# Editing a minibinder against a cohesin domain-containing protein

The target was a cohesin domain-containing protein from Burkholderiales.

Target sequence: MTTIRSLATAASTLCMALACASVQAQNVSFDIDALTVAPGETFSLTLQATDFTNAVLGGGFGLSFDPGVLRLDSVAIPANWEFAKSGGLIDNASGTLSDAYFATNNPLPGNVKLATLNFTAIGVGQSLVTPLANSLQPFVEDGALEATLPNYKFATVTVAVPEPGALALMLAGGLALARLRSRRS

Starting binder sequence: QSLKKQILRFFYHIYFIISAEIQELRREAYGDGDIVERFVEIFLSLMEYLRKILREFFENFFDDQ

Backbone model:
Amino acid sequence: MTTIRSLATAASTLCMALACASVQAQNVSFDIDALTVAPGETFSLTLQATDFTNAVLGGGFGLSFDPGVLRLDSVAIPANWEFAKSGGLIDNASGTLSDAYFATNNPLPGNVKLATLNFTAIGVGQSLVTPLANSLQPFVEDGALEATLPNYKFATVTVAVPEPGALALMLAGGLALARLRSRRS
Amino acid sequence: QSLKKQILRFFYHIYFIISAEIQELRREAYGDGDIVERFVEIFLSLMEYLRKILREFFENFFDDQ
Repeated sequence: MTTIRSLATAASTLCMALACASVQAQNVSFDIDALTVAPGETFSLTLQATDFTNAVLGGGFGLSFDPGVLRLDSVAIPANWEFAKSGGLIDNASGTLSDAYFATNNPLPGNVKLATLNFTAIGVGQSLVTPLANSLQPFVEDGALEATLPNYKFATVTVAVPEPGALALMLAGGLALARLRSRRS
Repeated sequence: QSLKKQILRFFYHIYFIISAEIQELRREAYGDGDIVERFVEIFLSLMEYLRKILREFFENFFDDQ
């Protein structure tokens, strides 16, 4: 009879442990998490490190995106990563960025810009922009012996043709006139 | 623990320089991908071994009671 209580106690403990684990998280994410643009439009996303416990000494990343929807034009690593940096290798055929990295002699506090990513919308649809680990250049915090494993958070980019305001007004007006004509009496 | 931070900064700066060169080699490997990947494994193992030595050194000389 105590087995049911033991299972409930274990499940409650596990739920609280999982909740506690989710409270402390170093993040690698974008300045915006969702964006809608028109085909042909250029735009930028800023990748940033947030909620790191200590100042960031260095790190690296890659990206994945839909090459039928987006084209990555350039990657700019801020100048305050002065020890070493690279914007990496862009592959727009596969929709990837690889081997981006950055390091500094003056470790930067937790909310810090890692890169500006300049895109062009090239096809109607929706693409995630997903940051990925650079296994050879992991994130390293000042004073830590072990590398930091951050949470990588994607942004969603939607490319859609804007609906003309005049066409929408003509459609609304046409429906209103049709309704008035049908309501004669 | 300013000296500990300086030692770790030096260790990871050397690490980043070497790992950047390895990434370049990996991108340029034609037909020798297995050899480059073996070199990557050896490098990472060596870095882990050095990290272990640094941990023991810090525990003996810098970690307080």

All structures and binding outcomes here were predicted, and none was measured.

## Trial 1: H13W

Tryptophan replaced H13 in the binder's first helix, which had touched target L57, F83 and N105 and hydrogen-bonded to N105 and the T104 backbone. The edit was computed to be unfavorable against the starting design, which remained the baseline. W13 only grazed target N105, and binder Y12 lost its hold on target L145. The larger ring probably did not fit this partly polar site.

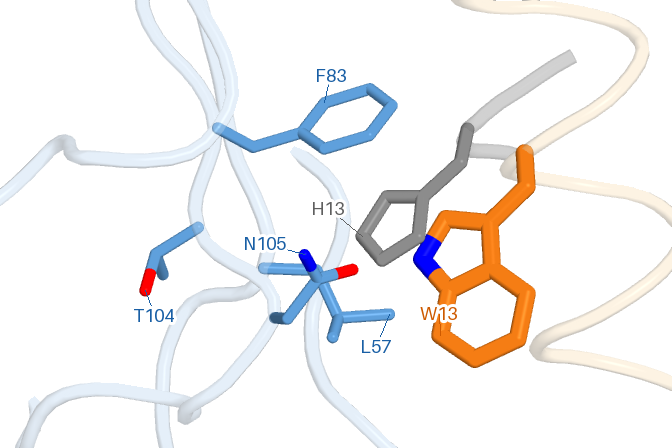
H13W beside target L57, F83, T104 and N105, with the old side chain gray, the new one orange and target residues blue. Each close-up shows one of several predicted models, with close polar atoms joined by dashes; the text goes by what most predictions agree on, which may be fewer bonds.

## Trial 2: Y12D/Q23E

Two first-helix residues became acidic. Y12 had rested against target V140 and L145, bonding to the latter's backbone, while Q23 had touched target D99 and L136 and hydrogen-bonded to N134 and Q137. The pair was computed to be strongly unfavorable. No reliable bound arrangement emerged. Loss of the aromatic ring or repulsion from target D99 could have contributed.

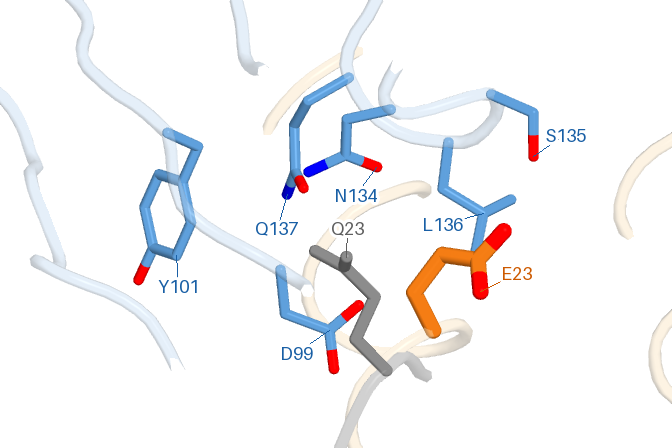
Q23E, overlaid on the baseline pose, near target D99, N134, L136 and Q137.

## Trial 3: R55K

Lysine replaced R55 in the binder's second helix, which had contacted target L145 and formed a salt bridge with E146. Predicted binding was essentially unchanged, and the edit was not kept. K55 still touched target L145 but lost the bridge, and binder R51 lost its bond to the target backbone. The bridge appeared dispensable.

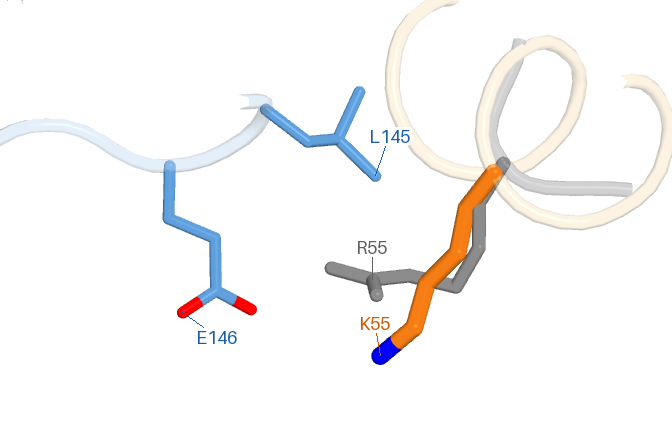
R55K beside target L145 and E146.

## Trial 4: R51W

Second-helix R51, which had lain against target L145 and hydrogen-bonded to its backbone, became tryptophan. This was computed to be unfavorable. W51 preserved both interactions, but binder Y12 lost its own with target L145. The bulky ring may have disturbed the fit around that leucine.

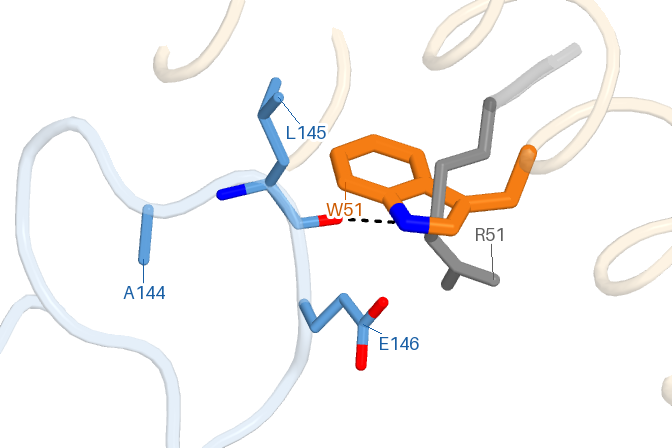
R51W beside target A144, L145 and E146.

## Trial 5: L8N/I17V

In the first helix, asparagine replaced L8, which had touched target G143 and L145, and valine replaced I17, which had touched target F83. The pair was computed to be neutral and was set aside. N8 hydrogen-bonded to the target A144 backbone, and V17 still reached target F83. The new bond may have offset lost nonpolar contact.

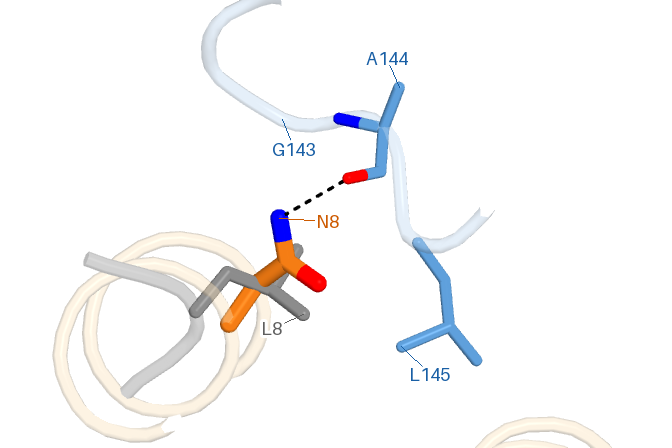
L8N beside target G143, A144 and L145.

## Trial 6: R26F/R51F

Phenylalanine replaced both first-helix R26, which had only brushed target L136, and R51, the hydrogen-bond donor to target L145. The result was computed to be strongly unfavorable. The binder could not be placed with confidence. Phenylalanine's side chain cannot donate that bond, a plausible cause, although neither edit was tested alone.

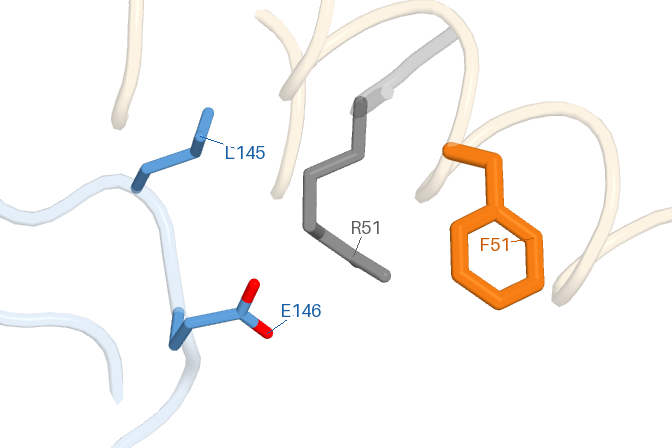
R51F, overlaid on the baseline pose, near target L145 and E146.

## Trial 7: R27E/R55Y

Glutamate replaced first-helix R27, which had touched target L89 and paired with D99, and tyrosine replaced R55, the partner of target L145 and E146. Together they were computed to be unfavorable. Both salt bridges disappeared, though Y55 still touched target L145. E27 sat near the like charge of target D99, so repulsion may have contributed.

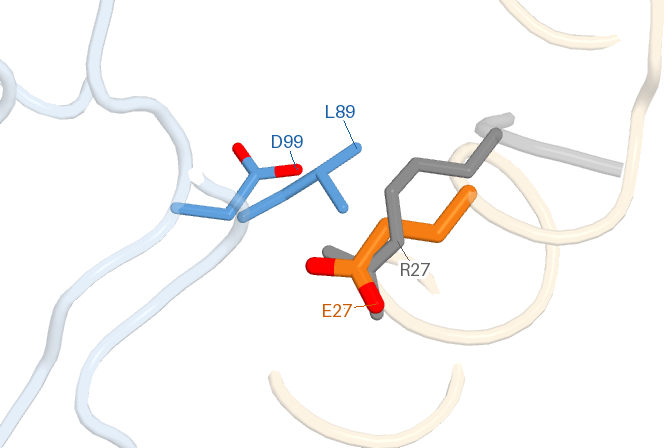
R27E beside target L89 and D99.

## Trial 8: R51L

Leucine replaced binder R51, which had both packed against and bonded to target L145. This single edit was computed to be strongly unfavorable. No dependable pose was found. Nonpolar character alone seemed insufficient where arginine had offered reach, charge and a hydrogen-bond donor.

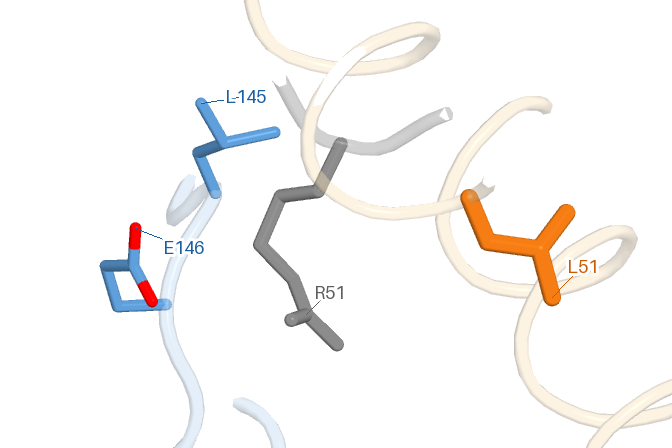
R51L, overlaid on the baseline pose, near target L145 and E146.

## Trial 9: R27Q

Binder R27, which had contacted target L89 and bridged to D99, became glutamine. The change was computed to be neutral, so the starting design stayed the baseline. Q27 hydrogen-bonded to target D99, suggesting that an uncharged polar group could stand in for the positive charge.

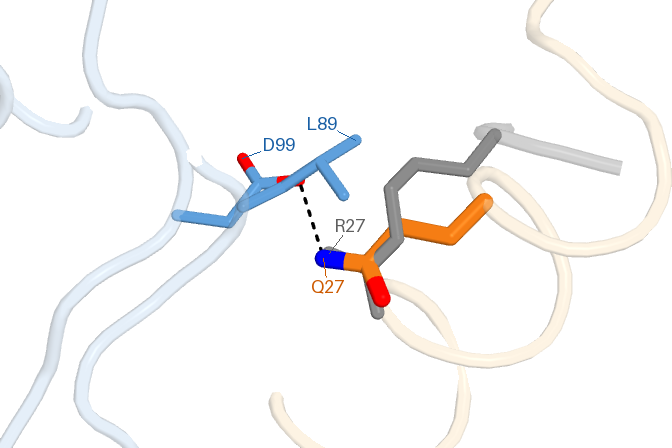
R27Q beside target L89 and D99.

## Trial 10: S19G

Glycine replaced first-helix S19, which had touched target L136 and hydrogen-bonded to its backbone and to Q137. The edit was computed to be favorable and entered the baseline.

G19 scarcely met the target, and binder Y15 and L44 lost contact with target L136. However, binder I22 now touched that leucine, the binder F16 backbone bonded to target Q137, and binder R26 formed a salt bridge with target D99. Glycine usually costs helix stability, but removing the side chain may have let this helix settle better against the target loop.

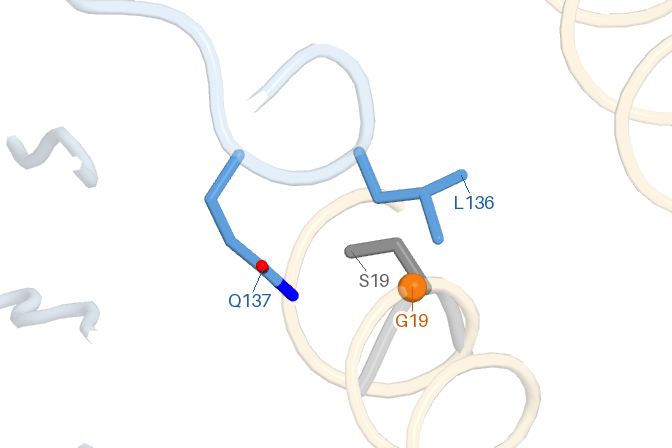
S19G beside target L136 and Q137.

## Trial 11: A20K

On the S19G baseline, lysine replaced first-helix A20, which had rested on target Y101. This was computed to be unfavorable. K20 kept that contact, and binder H13 gained a hydrogen bond to target N105, so the contacts did not explain the result.

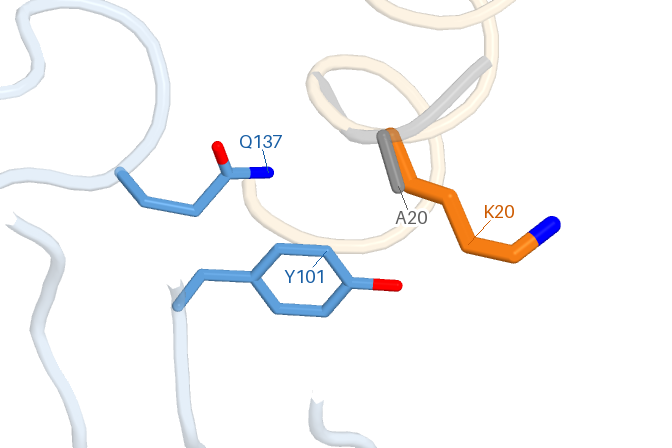
A20K beside target Y101 and Q137.

## Trial 12: F16M

Methionine replaced first-helix F16, which had nestled among target G58, G59, F102, A103, Q137, P138 and V140. The substitution was computed to be unfavorable. M16 kept the backbone bond to target Q137 but covered a smaller target patch of Y101, A103 and Q137. A flat ring probably suited the surface over the glycines better than a flexible chain.

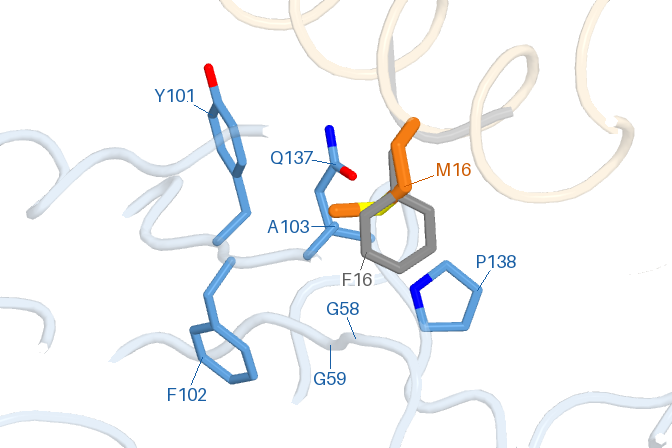
F16M among target G58, G59, Y101, A103 and Q137.

## Trial 13: R51Q

Glutamine replaced binder R51, which in this baseline had added packing and a salt bridge with target E146 to its grip on L145. The edit was computed to be strongly unfavorable. Q51 only skimmed target L145, E146 and A147, and binder Y12 and L54 stopped packing against that leucine. Glutamine can donate hydrogen bonds, but it lacked the charge and was probably too short.

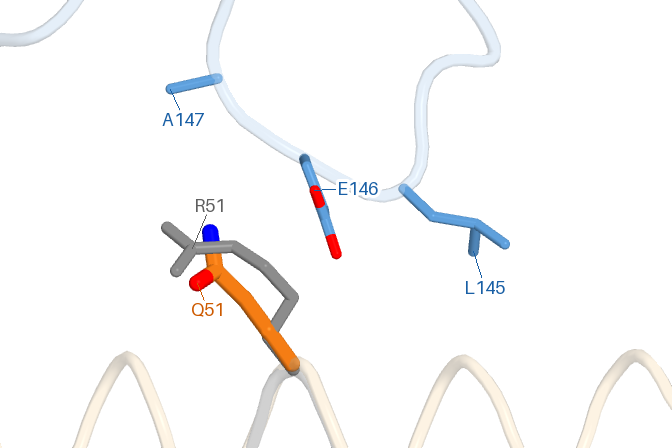
R51Q near target L145, E146 and A147, with the old binder overlaid on the new pose.

## Trial 14: Y12K/V40Q

Lysine replaced binder Y12, the partner of target V140 and L145, and glutamine replaced second-helix V40, which had touched target L136. The combination was computed to be strongly unfavorable. K12 touched target L57 and V140 and bonded to the E141 and A144 backbones, but left L145, while Q40 kept its contact. Either losing the ring or placing a polar group against target L136 could have been costly.

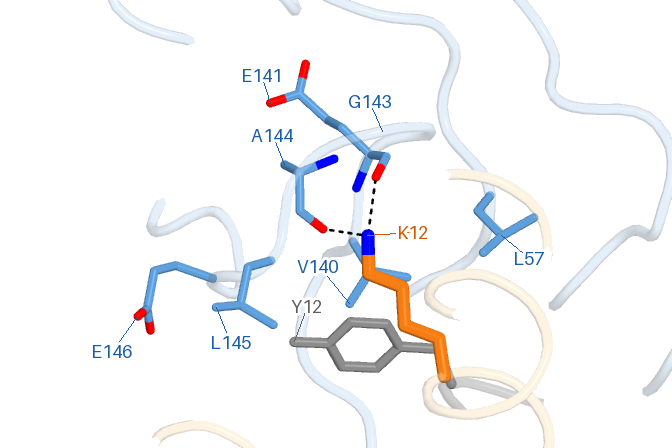
Y12K near target L57, V140, E141, A144 and L145.

## Trial 15: R9I/H13I

Two first-helix residues became isoleucine. R9 had touched target L57 and P107 and bridged to D142, while H13 had touched target L57, F83 and N105 and bonded to the T104 backbone. The pair was computed to be strongly unfavorable. I9 retained only target L57, and I13 only target F83. The lost polar interactions probably mattered, though each edit's share was unknown.

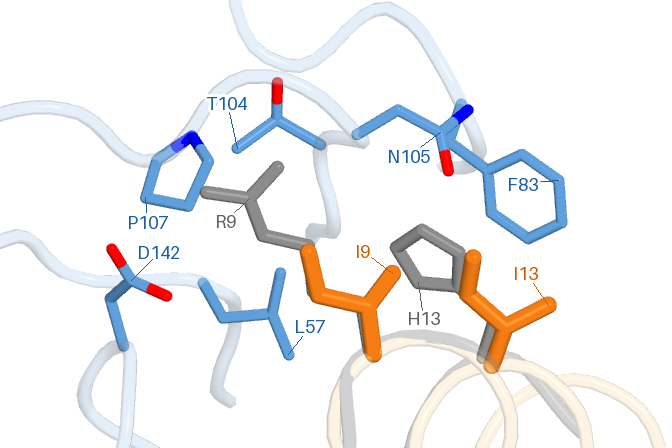
R9I/H13I near target L57, F83, T104, N105, P107 and D142.

## Trial 16: K5E

Glutamate replaced K5, near the start of the first helix, which had touched target G143. The charge reversal was computed to be neutral and was not carried forward. E5 made only faint contact with that glycine, suggesting that this position contributed little.

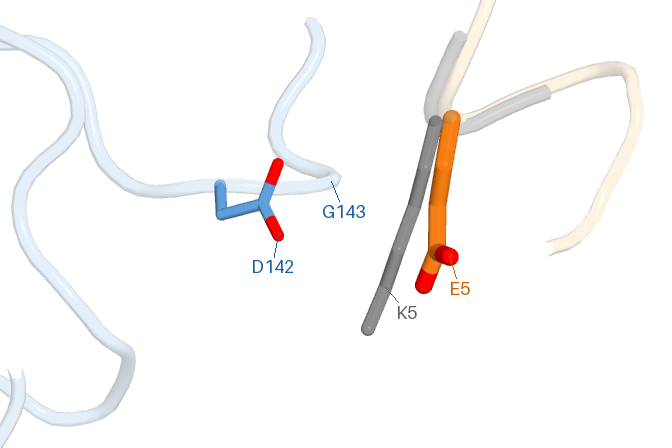
K5E beside target D142 and G143.

## Trial 17: Q23I/R27Q

Isoleucine replaced binder Q23, which had touched target D99 and L136 and bonded to N134, and glutamine replaced binder R27, which in this baseline had touched only target L89. The pair was computed to be favorable and was kept.

I23 gave up the hydrogen bond but added target Y101 to its packing, and Q27 still touched target L89. Binder Y15 also gained a bond to the target S135 backbone. Isoleucine may have suited the nonpolar surfaces of target Y101 and L136. R27Q alone had been neutral, but on an earlier baseline, so the credit could not be firmly assigned.

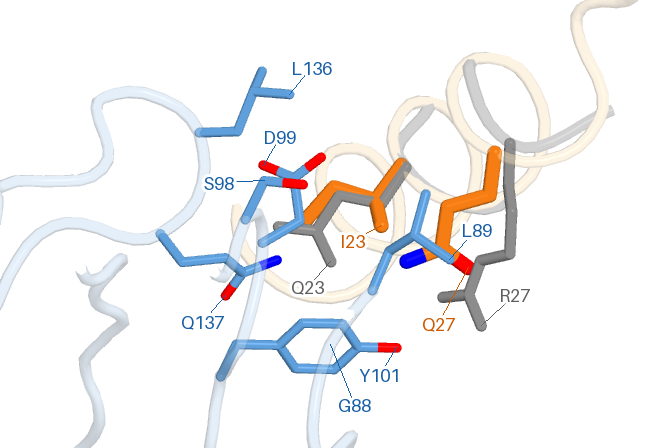
Q23I/R27Q near target L89, D99, Y101 and L136, with the old binder overlaid on the new pose.

## The resulting design

The best design overall carried S19G/Q23I/R27Q. It was computed to be favorable relative to the start, with a confidently predicted interface.

Final binder sequence: QSLKKQILRFFYHIYFIIGAEIIELRQEAYGDGDIVERFVEIFLSLMEYLRKILREFFENFFDDQ

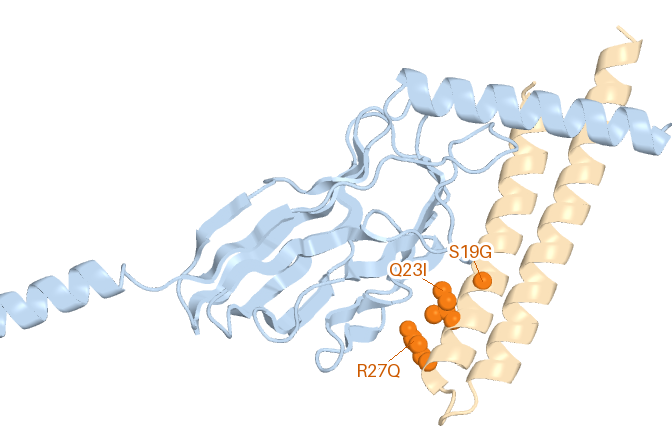
The whole final complex, with the target pale blue, the binder pale orange and the S19G/Q23I/R27Q changes as orange spheres.

## What the predictions favored

On the binder's first helix, the predictions favored an aromatic ring at 16 over target G58, A103 and V140, and histidine at 13 bonding to the target T104 backbone. On the second, they favored arginine at 51, reaching target L145 and E146. Paired edits gave less direct support to Y12 against target V140 and L145, and to R9 beside target D142.

Small residues were preferred mid-helix, with glycine at 19 and alanine at 20, and nonpolar I23 did well alongside neutral Q27. Binder positions 5, 8, 17 and 55 tolerated some change.

The predictions argued against replacing binder R51, putting tryptophan at 13 or lysine at 20, and removing the ring at 16. More tentatively, they disfavored losing the ring at 12 or placing acidic side chains at 23 or 27, near target D99.